Q: What are the starting sequences, and how does the design sit?

The target is a nicotinamide-nucleotide amidohydrolase family protein from Bacteroidota: MMAYGYDIDTINNISVLLQKKQETLAVAESVTAGQLQVAFSLADGATQIFQGGITAYNIGQKARHLHVDPVHAGNCNCVSEKVAIQMAMQVATMFTADWGIAITGYASPVPEEGIEERFAHYAICYQQKPVRCGRIVEKEEDVIAVRTNFTNILLQKFYEACKQISI

The starting minibinder is: SKQRKEDLILLKVVYDSLKEQAENEHVSNAEVKEMAYNIFKAWAGEGSTLGARLASEVAAAPPDADKILAIVKKYVEELAQ

Backbone model:
């Protein structure tokens, strides 16, 4: 079921798993511009599981707050699996959370830089170890829809990781 | 041991994540290698001996997703014994 465009069933399933383990999460986002944080705020029991998050929208803020390697980030315009991993690991440390989740990418083409696709790199970290990373490509043209789709896909990836670790 | 069981669980999650990415038409074989390397390098940075071994073997392997997955699966099987 979708609430405000977010997969509320997945959000609440994540919340149940994390509450059972007394675990928490934090999020670092760029392209989704706060939508991932909004999504987790909708969870039943959000105050028990959601430590917070940060939107870091340029290389300087990613380097300053998330300790992203600015040389590497400059070479990939902050969009790579390495940047996503660095963001996820540091946000978990920043908020003293068991889980860190990060996403960086493009919700619109940037033709002047040769970016014709809408895509993002994401990473999921558990207890200071990255356990998932990946690349999501979207063909939707509406920027808000693209960001919401990135958010919902990442929620599903996170739920899958939570289930696997809960066994 | 408890550490061995935890390592096994996390490594299985990593294996499944890399396999999913190897099946993703938008991800190249070289990118699968880079994803694996970056994950295990981060584990090594946190003091994981398993992470250090995996990062080293992944770095030495060609950019072939099937070979990267085989390296990770080898370690999953060793931990499961």
């Amino acid at each position: 079921m979708m609430a405000y465009g977010y997969d509320i069933d997945t959000i609440n399933n994540i919340s149940v798993l994390l509450q059972k383990k007394q675990e928490t999460l934090a999020v670092a986002e760029s392209v989704t511009a706060g939508q991932l944080q909004v999504a987790f705020s909708l969870a039943d029991g959000a105050t028990q599981i959601f430590q917070g998050g940060i939107t870091a929208y340029n290389i300087g803020q990613k380097a300053r707050h998330l300790h992203v390697d600015p040389v590497h980030a400059g070479n990939c315009n902050c969009v790579s699996e390495k940047v996503a991993i660095q963001m996820a690991m540091q946000v978990a440390t920043m908020f003293t959370a068991d889980w860190g989740i990060a996403i960086t990418g493009y919700a619109s083409p940037v033709p002047e830089e040769g970016i014709e696709e809408r895509f993002a790199h994401y990473a999921i970290c558990y207890q200071q170890k990255p356990v998932r990373c990946g690349r999501i490509v979207e063909k939707e043209e509406d920027v808000i829809a693209v960001r919401t789709n990135f958010t919902n896909i990442l929620l599903q990836k996170f739920y899958e990781a939570c289930k696997q670790i809960s066994i | 041991s408890k550490q061995r069981k935890e390592d096994l669980i996390l490594l299985k999650v990593v294996y499944d994540s890399l396999k999913e990415q190897a099946e993703n038409e938008h991800v190249s074989n070289a990118e699968v290698k880079e994803m694996a390397y970056n994950i295990f390098k981060a584990w090594a940075g946190e003091g994981s001996t398993l992470g250090a071994r995996l990062a080293s073997e992944v770095a030495a392997a060609p950019p072939d997703a099937d070979k990267i997955l085989a390296i990770v699966k080898k370690y999953v099987e060793e931990l499961a014994q």

A: Two binder helices and their connecting loop lie along the target's strand from K129 to R135. Helix 1 also reaches the target helix bearing K157, Q164 and I165, while helix 2 meets the one bearing E81 and M89. All structures and binding effects here come from computation, not measurement. Each mutant is built on and compared with the baseline, the best design so far.

Q: Does I to V at position 9 improve the fit with the target?

A: No, predicted binding worsens sharply. In helix 1, I9 rests against the target's I165. Valine is a carbon shorter and may not reach, but the mutant has no reliable modelled placement to check this against.

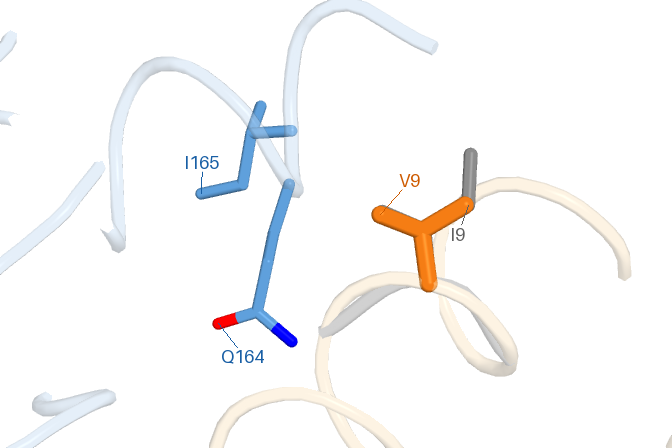
I to V at position 9, overlaid on the earlier pose near Q164 and I165, with the old side chain gray, the new one orange and target residues blue. These views use one predicted model apiece and draw its polar contacts as dashes; the text counts only contacts that most of the models share.

Q: What's the verdict on E to I at position 46?

A: Unfavourable, with much weaker predicted binding. E46 in helix 2 lies against the target's M89 and Q128. A branched, nonpolar side chain may suit this partly polar spot poorly, though the mutant's pose is too uncertain to tell.

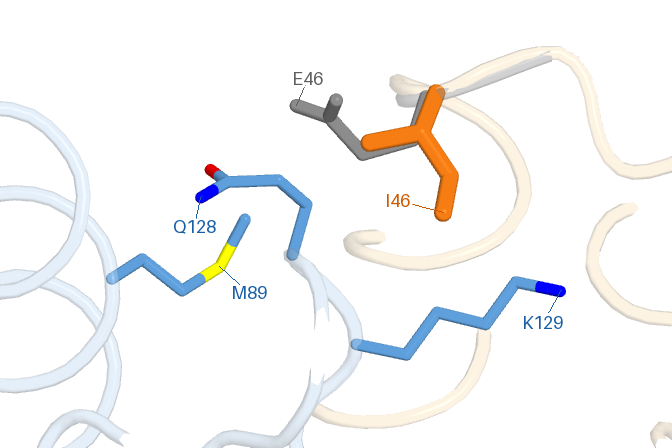
E to I at position 46, overlaid on the earlier pose near target residues M89, Q128 and K129.

Q: What does V to A at position 13 do to binding?

A: It greatly weakens predicted binding. V13 in helix 1 nestles against the target's V131 and Q164. Alanine would plausibly leave a gap, but again no dependable pose emerges.

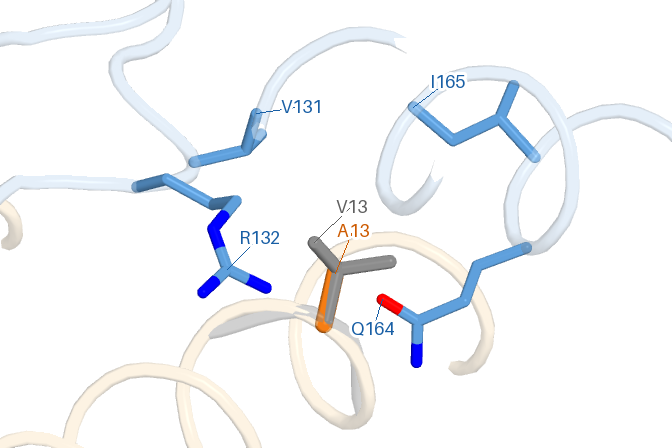
V to A at position 13, overlaid on the earlier pose near target residues V131, R132, Q164 and I165.

Q: Tell me whether S to Q at position 17 improves affinity.

A: No, predicted affinity drops steeply. Like serine, glutamine at this helix 1 site touches the target's R132 and hydrogen-bonds to the C133 backbone. However, binder E20 loses its packing and salt bridge with target K157, and binder Q21 leaves target G134. The longer side chain may push its neighbours away.

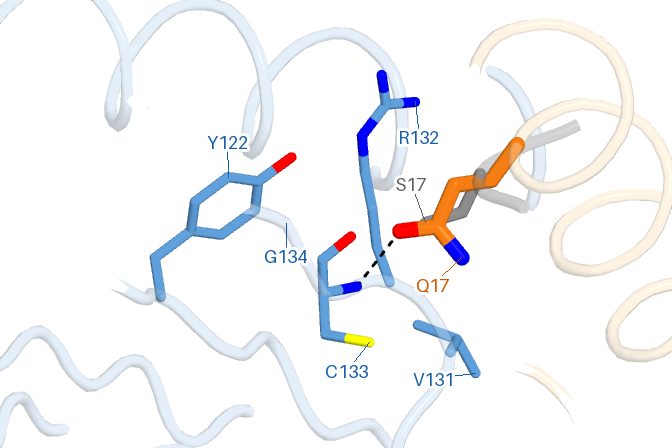
S to Q at position 17, beside target residues R132, C133 and G134.

Q: Is binding enhanced by L to M at position 10?

A: Yes, it is predicted to be enhanced, and this mutant becomes the baseline. L10 in helix 1 contacts the target's Y126, V131 and I165. Methionine trades I165 for K129, and binder V13 gains contact with target R132. A flexible, unbranched side chain may settle better against the strands.

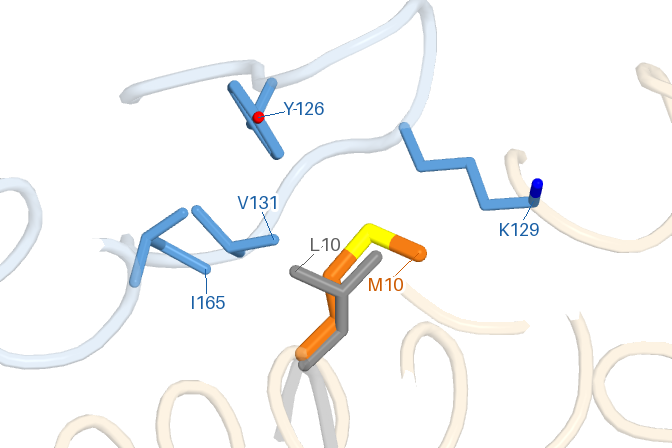
L to M at position 10, among target residues Y126, K129, V131 and I165.

Q: Does D to E at position 16 improve complementarity?

A: No, predicted binding is about the same, so the baseline keeps D16. This helix 1 aspartate hydrogen-bonds to the target's Q164, which the longer glutamate only grazes. The bond seems to contribute little.

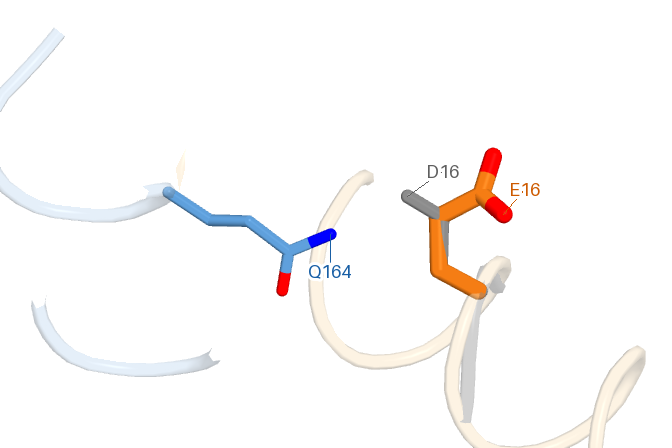
D to E at position 16, beside the target's Q164.

Q: What's the verdict on A to M at position 42?

A: Unfavourable: predicted binding is far weaker. A42 in helix 2 fits against the target's M89 and P130. Methionine keeps P130 but swaps M89 for I85. Binder N38 gains contact with target E81, and binder K41 leaves the like-charged target K82. Those shifts sound helpful, so the likelier problem is bulk displacing the helix.

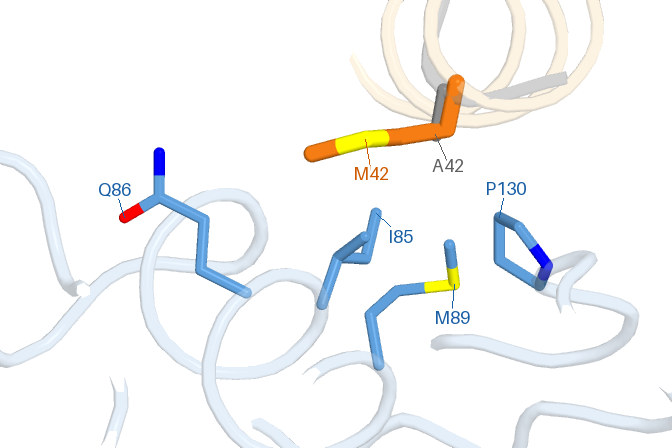
A to M at position 42, near target residues I85, M89 and P130.

Q: What does A to I at position 42 do?

A: It weakens predicted binding. Isoleucine keeps the target's M89 and P130 and adds I85, but binder E46 loses M89, and binder H26 loses its backbone hydrogen bond to target R135. Both larger residues fare worse than alanine, suggesting that space here is tight.

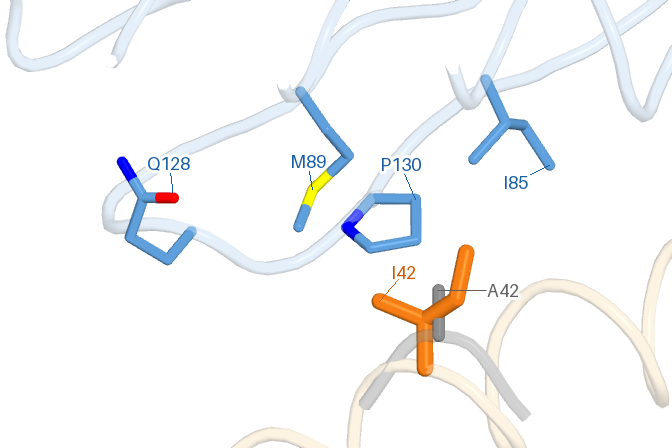
A to I at position 42, near target residues I85, M89 and P130.

Q: Tell me whether H to F at position 26 improves affinity.

A: No, predicted affinity is roughly steady, and H26 stays. In the binder's loop, either ring leans on the target's V137. The backbone hydrogen bond to target R135 goes, as does binder E20's packing with target K157, while binder K41 moves away from target K82. These small losses and the eased repulsion may cancel.

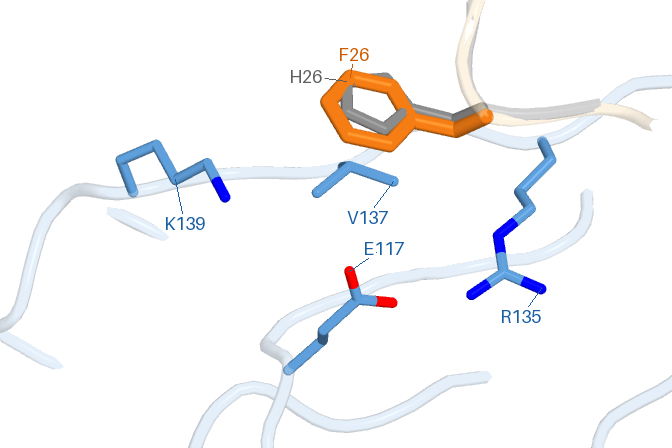
H to F at position 26, near target residues R135 and V137.

Q: Is binding enhanced by N to Q at position 24?

A: No, it is predicted to be greatly diminished. N24 in the loop hydrogen-bonds to the backbone of the target's R135, whereas glutamine finds no lasting contact. Binder H26 picks up a bond to that backbone and binder K41 again leaves target K82, but neither compensates. The extra carbon probably misplaces the amide.

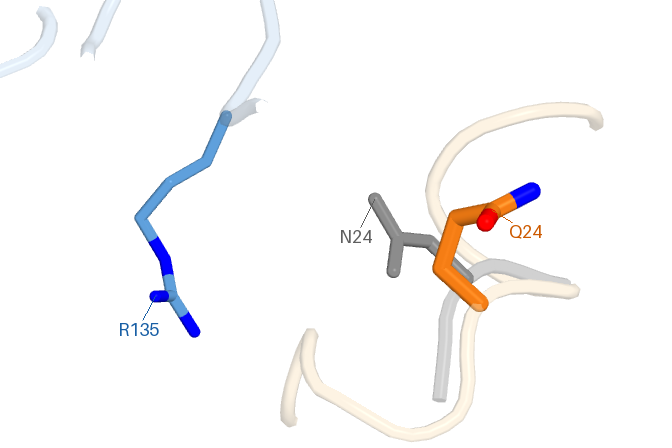
N to Q at position 24, beside the target's R135.

Q: Does E to D at position 6 improve the fit?

A: No, predicted binding worsens greatly. Neither residue at this helix 1 site holds a steady contact with the target, so the contacts don't explain it. Aspartate's lower helix propensity is one possibility.

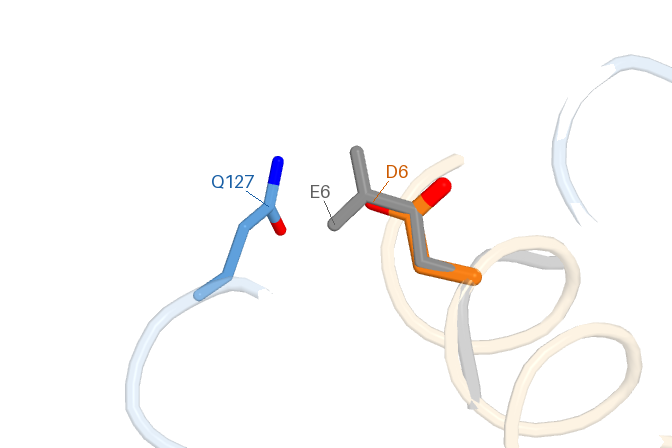
E to D at position 6, with the target's Q127.

Q: What's the verdict on S to N at position 17?

A: Favourable: predicted binding improves, and the new baseline carries M10 and N17. Asparagine keeps serine's contact with the target's R132 and hydrogen bond to the C133 backbone. Binder E20 stops packing against target K157 but retains the salt bridge. No new contact explains the gain, though a short amide may fill the space better without crowding it.

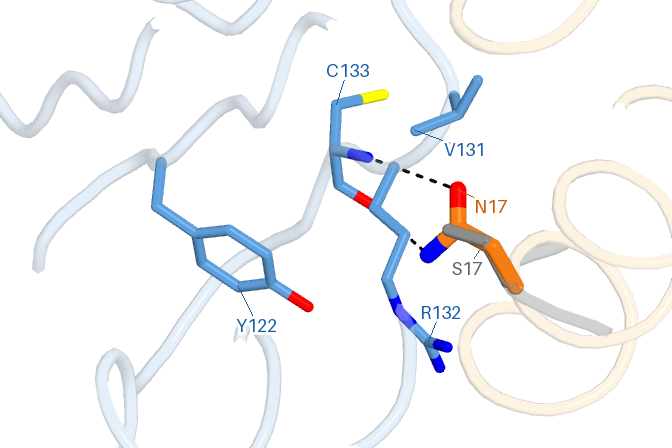
S to N at position 17, near target residues V131, R132 and C133.

Q: What does Q to F at position 21 do to binding?

A: It weakens predicted binding. Q21 in helix 1 lies against the target's G134 and hydrogen-bonds to the R135 backbone. Phenylalanine keeps G134, but its ring cannot make that bond. Binder N24 also loses its bond to R135, and binder H26 leaves target V137. Binder E34 moves away from the like-charged target E81, apparently too little to offset a loosened loop.

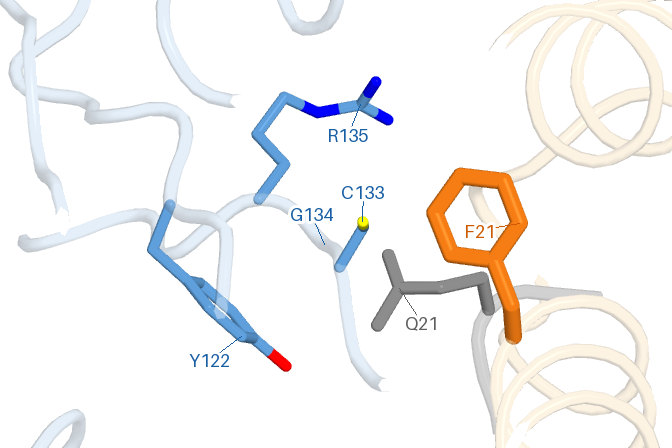
Q to F at position 21, near target residues G134 and R135.

Q: Tell me whether W to F at position 43 improves affinity.

A: No, predicted affinity falls sharply. W43 in helix 2 covers the target's K129 and P130 and hydrogen-bonds to the P130 backbone. Phenylalanine touches both but lacks the indole NH, which is probably the key loss. Binder N38 also loses a hydrogen bond to target E81, and binder E34 moves away from that residue.

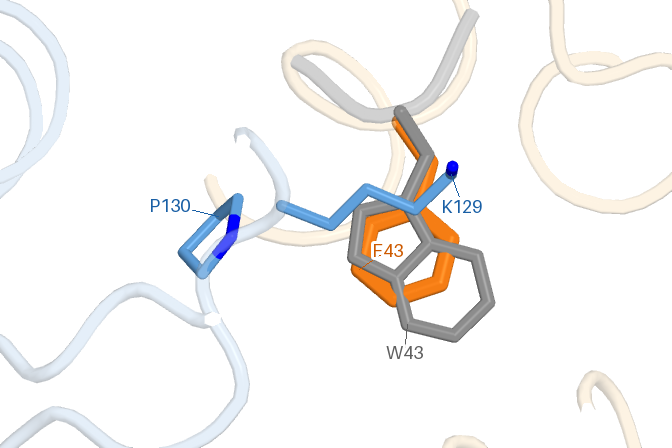
W to F at position 43, against target residues K129 and P130.

Q: Is binding enhanced by N to H at position 17?

A: No, predicted binding is much diminished. Histidine preserves the contacts with the target's R132 and C133. Yet binder E20 loses its salt bridge to target K157, and binder Q21 loses its hold on target G134 and R135. The ring seems too bulky.

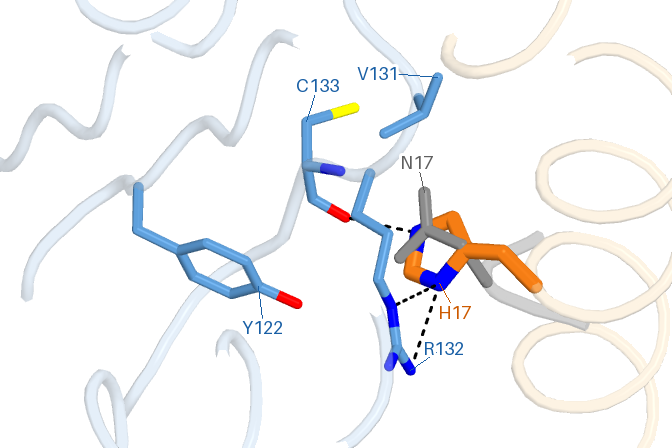
N to H at position 17, near target residues R132 and C133.

Q: Does N to Q at position 17 improve complementarity?

A: No, predicted binding is far worse. Glutamine also keeps the target's R132 and C133, while binder E20 and Q21 suffer the same losses as with histidine. Size seems to matter here, since a residue can keep its own contacts while disrupting those of its neighbours.

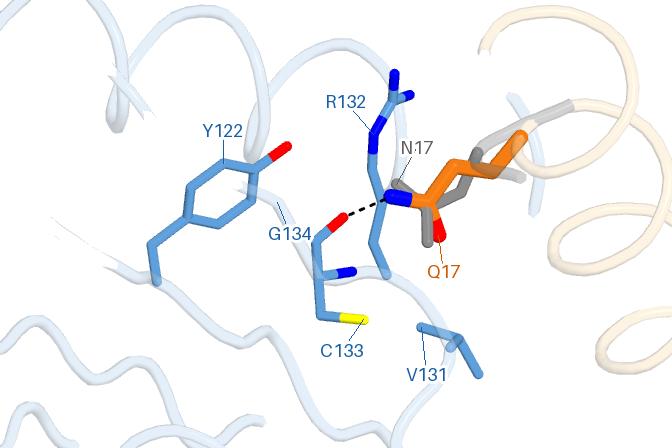
N to Q at position 17, near target residues R132, C133 and G134.

Q: What's the verdict on I to V at position 39?

A: Unfavourable, with a large predicted loss of binding. I39 in helix 2 spans the target's P130 and C133. Valine reaches only P130, probably leaving a hollow against the strand.

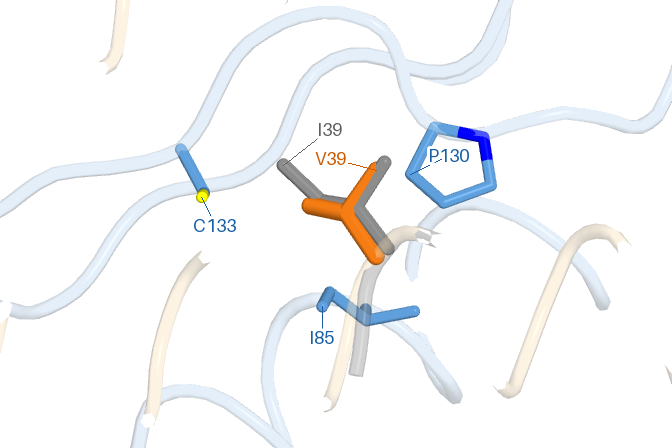
I to V at position 39, near target residues I85, P130 and C133.

Q: What does D to N at position 16 do?

A: Nothing notable; predicted binding holds steady and the baseline stands. Asparagine merely brushes the target's Q164, giving up aspartate's hydrogen bond. Together with the glutamate result, this suggests that neither that bond nor the charge is essential.

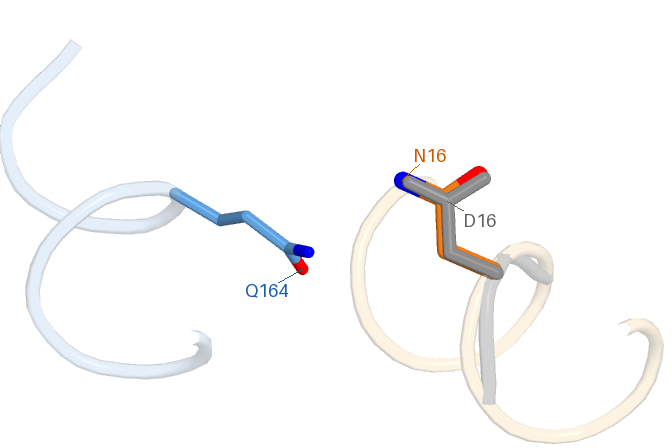
D to N at position 16, beside the target's Q164.

Q: Which design comes out best overall?

A: The one carrying L to M at position 10 and S to N at position 17. Its interface is modelled with confidence, and it is predicted to bind far better than the start.

Its sequence is: SKQRKEDLIMLKVVYDNLKEQAENEHVSNAEVKEMAYNIFKAWAGEGSTLGARLASEVAAAPPDADKILAIVKKYVEELAQ

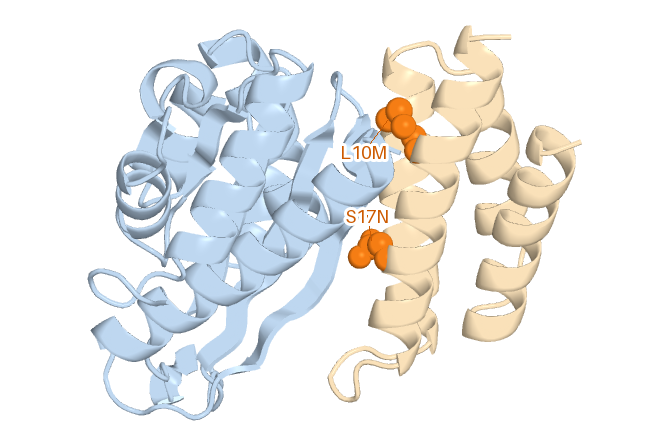
The final complex, with the target pale blue, the binder pale orange and the side chains that differ from the start as orange spheres.

Q: What does this target want from a binder?

A: The predictions favour closely fitted hydrophobic side chains along the target's strand and nearby helix: binder M10 by Y126, K129 and V131, I9 by I165, V13 by V131, and I39 across P130 and C133. They also favour hydrogen bonds to the strand's backbone, from binder W43 to P130, N17 to C133, and Q21 and N24 to R135, along with room for binder E20 to pair with target R132 and K157.

On the binder, positions 16 and 26 tolerate the changes tried, while glutamate is preferred at 6 and 46 for less clear reasons. The predictions argue against shrinking 9, 13 or 39, enlarging A42, exceeding asparagine's size at 17, lengthening N24, or removing the hydrogen-bonding groups at 21 and 43.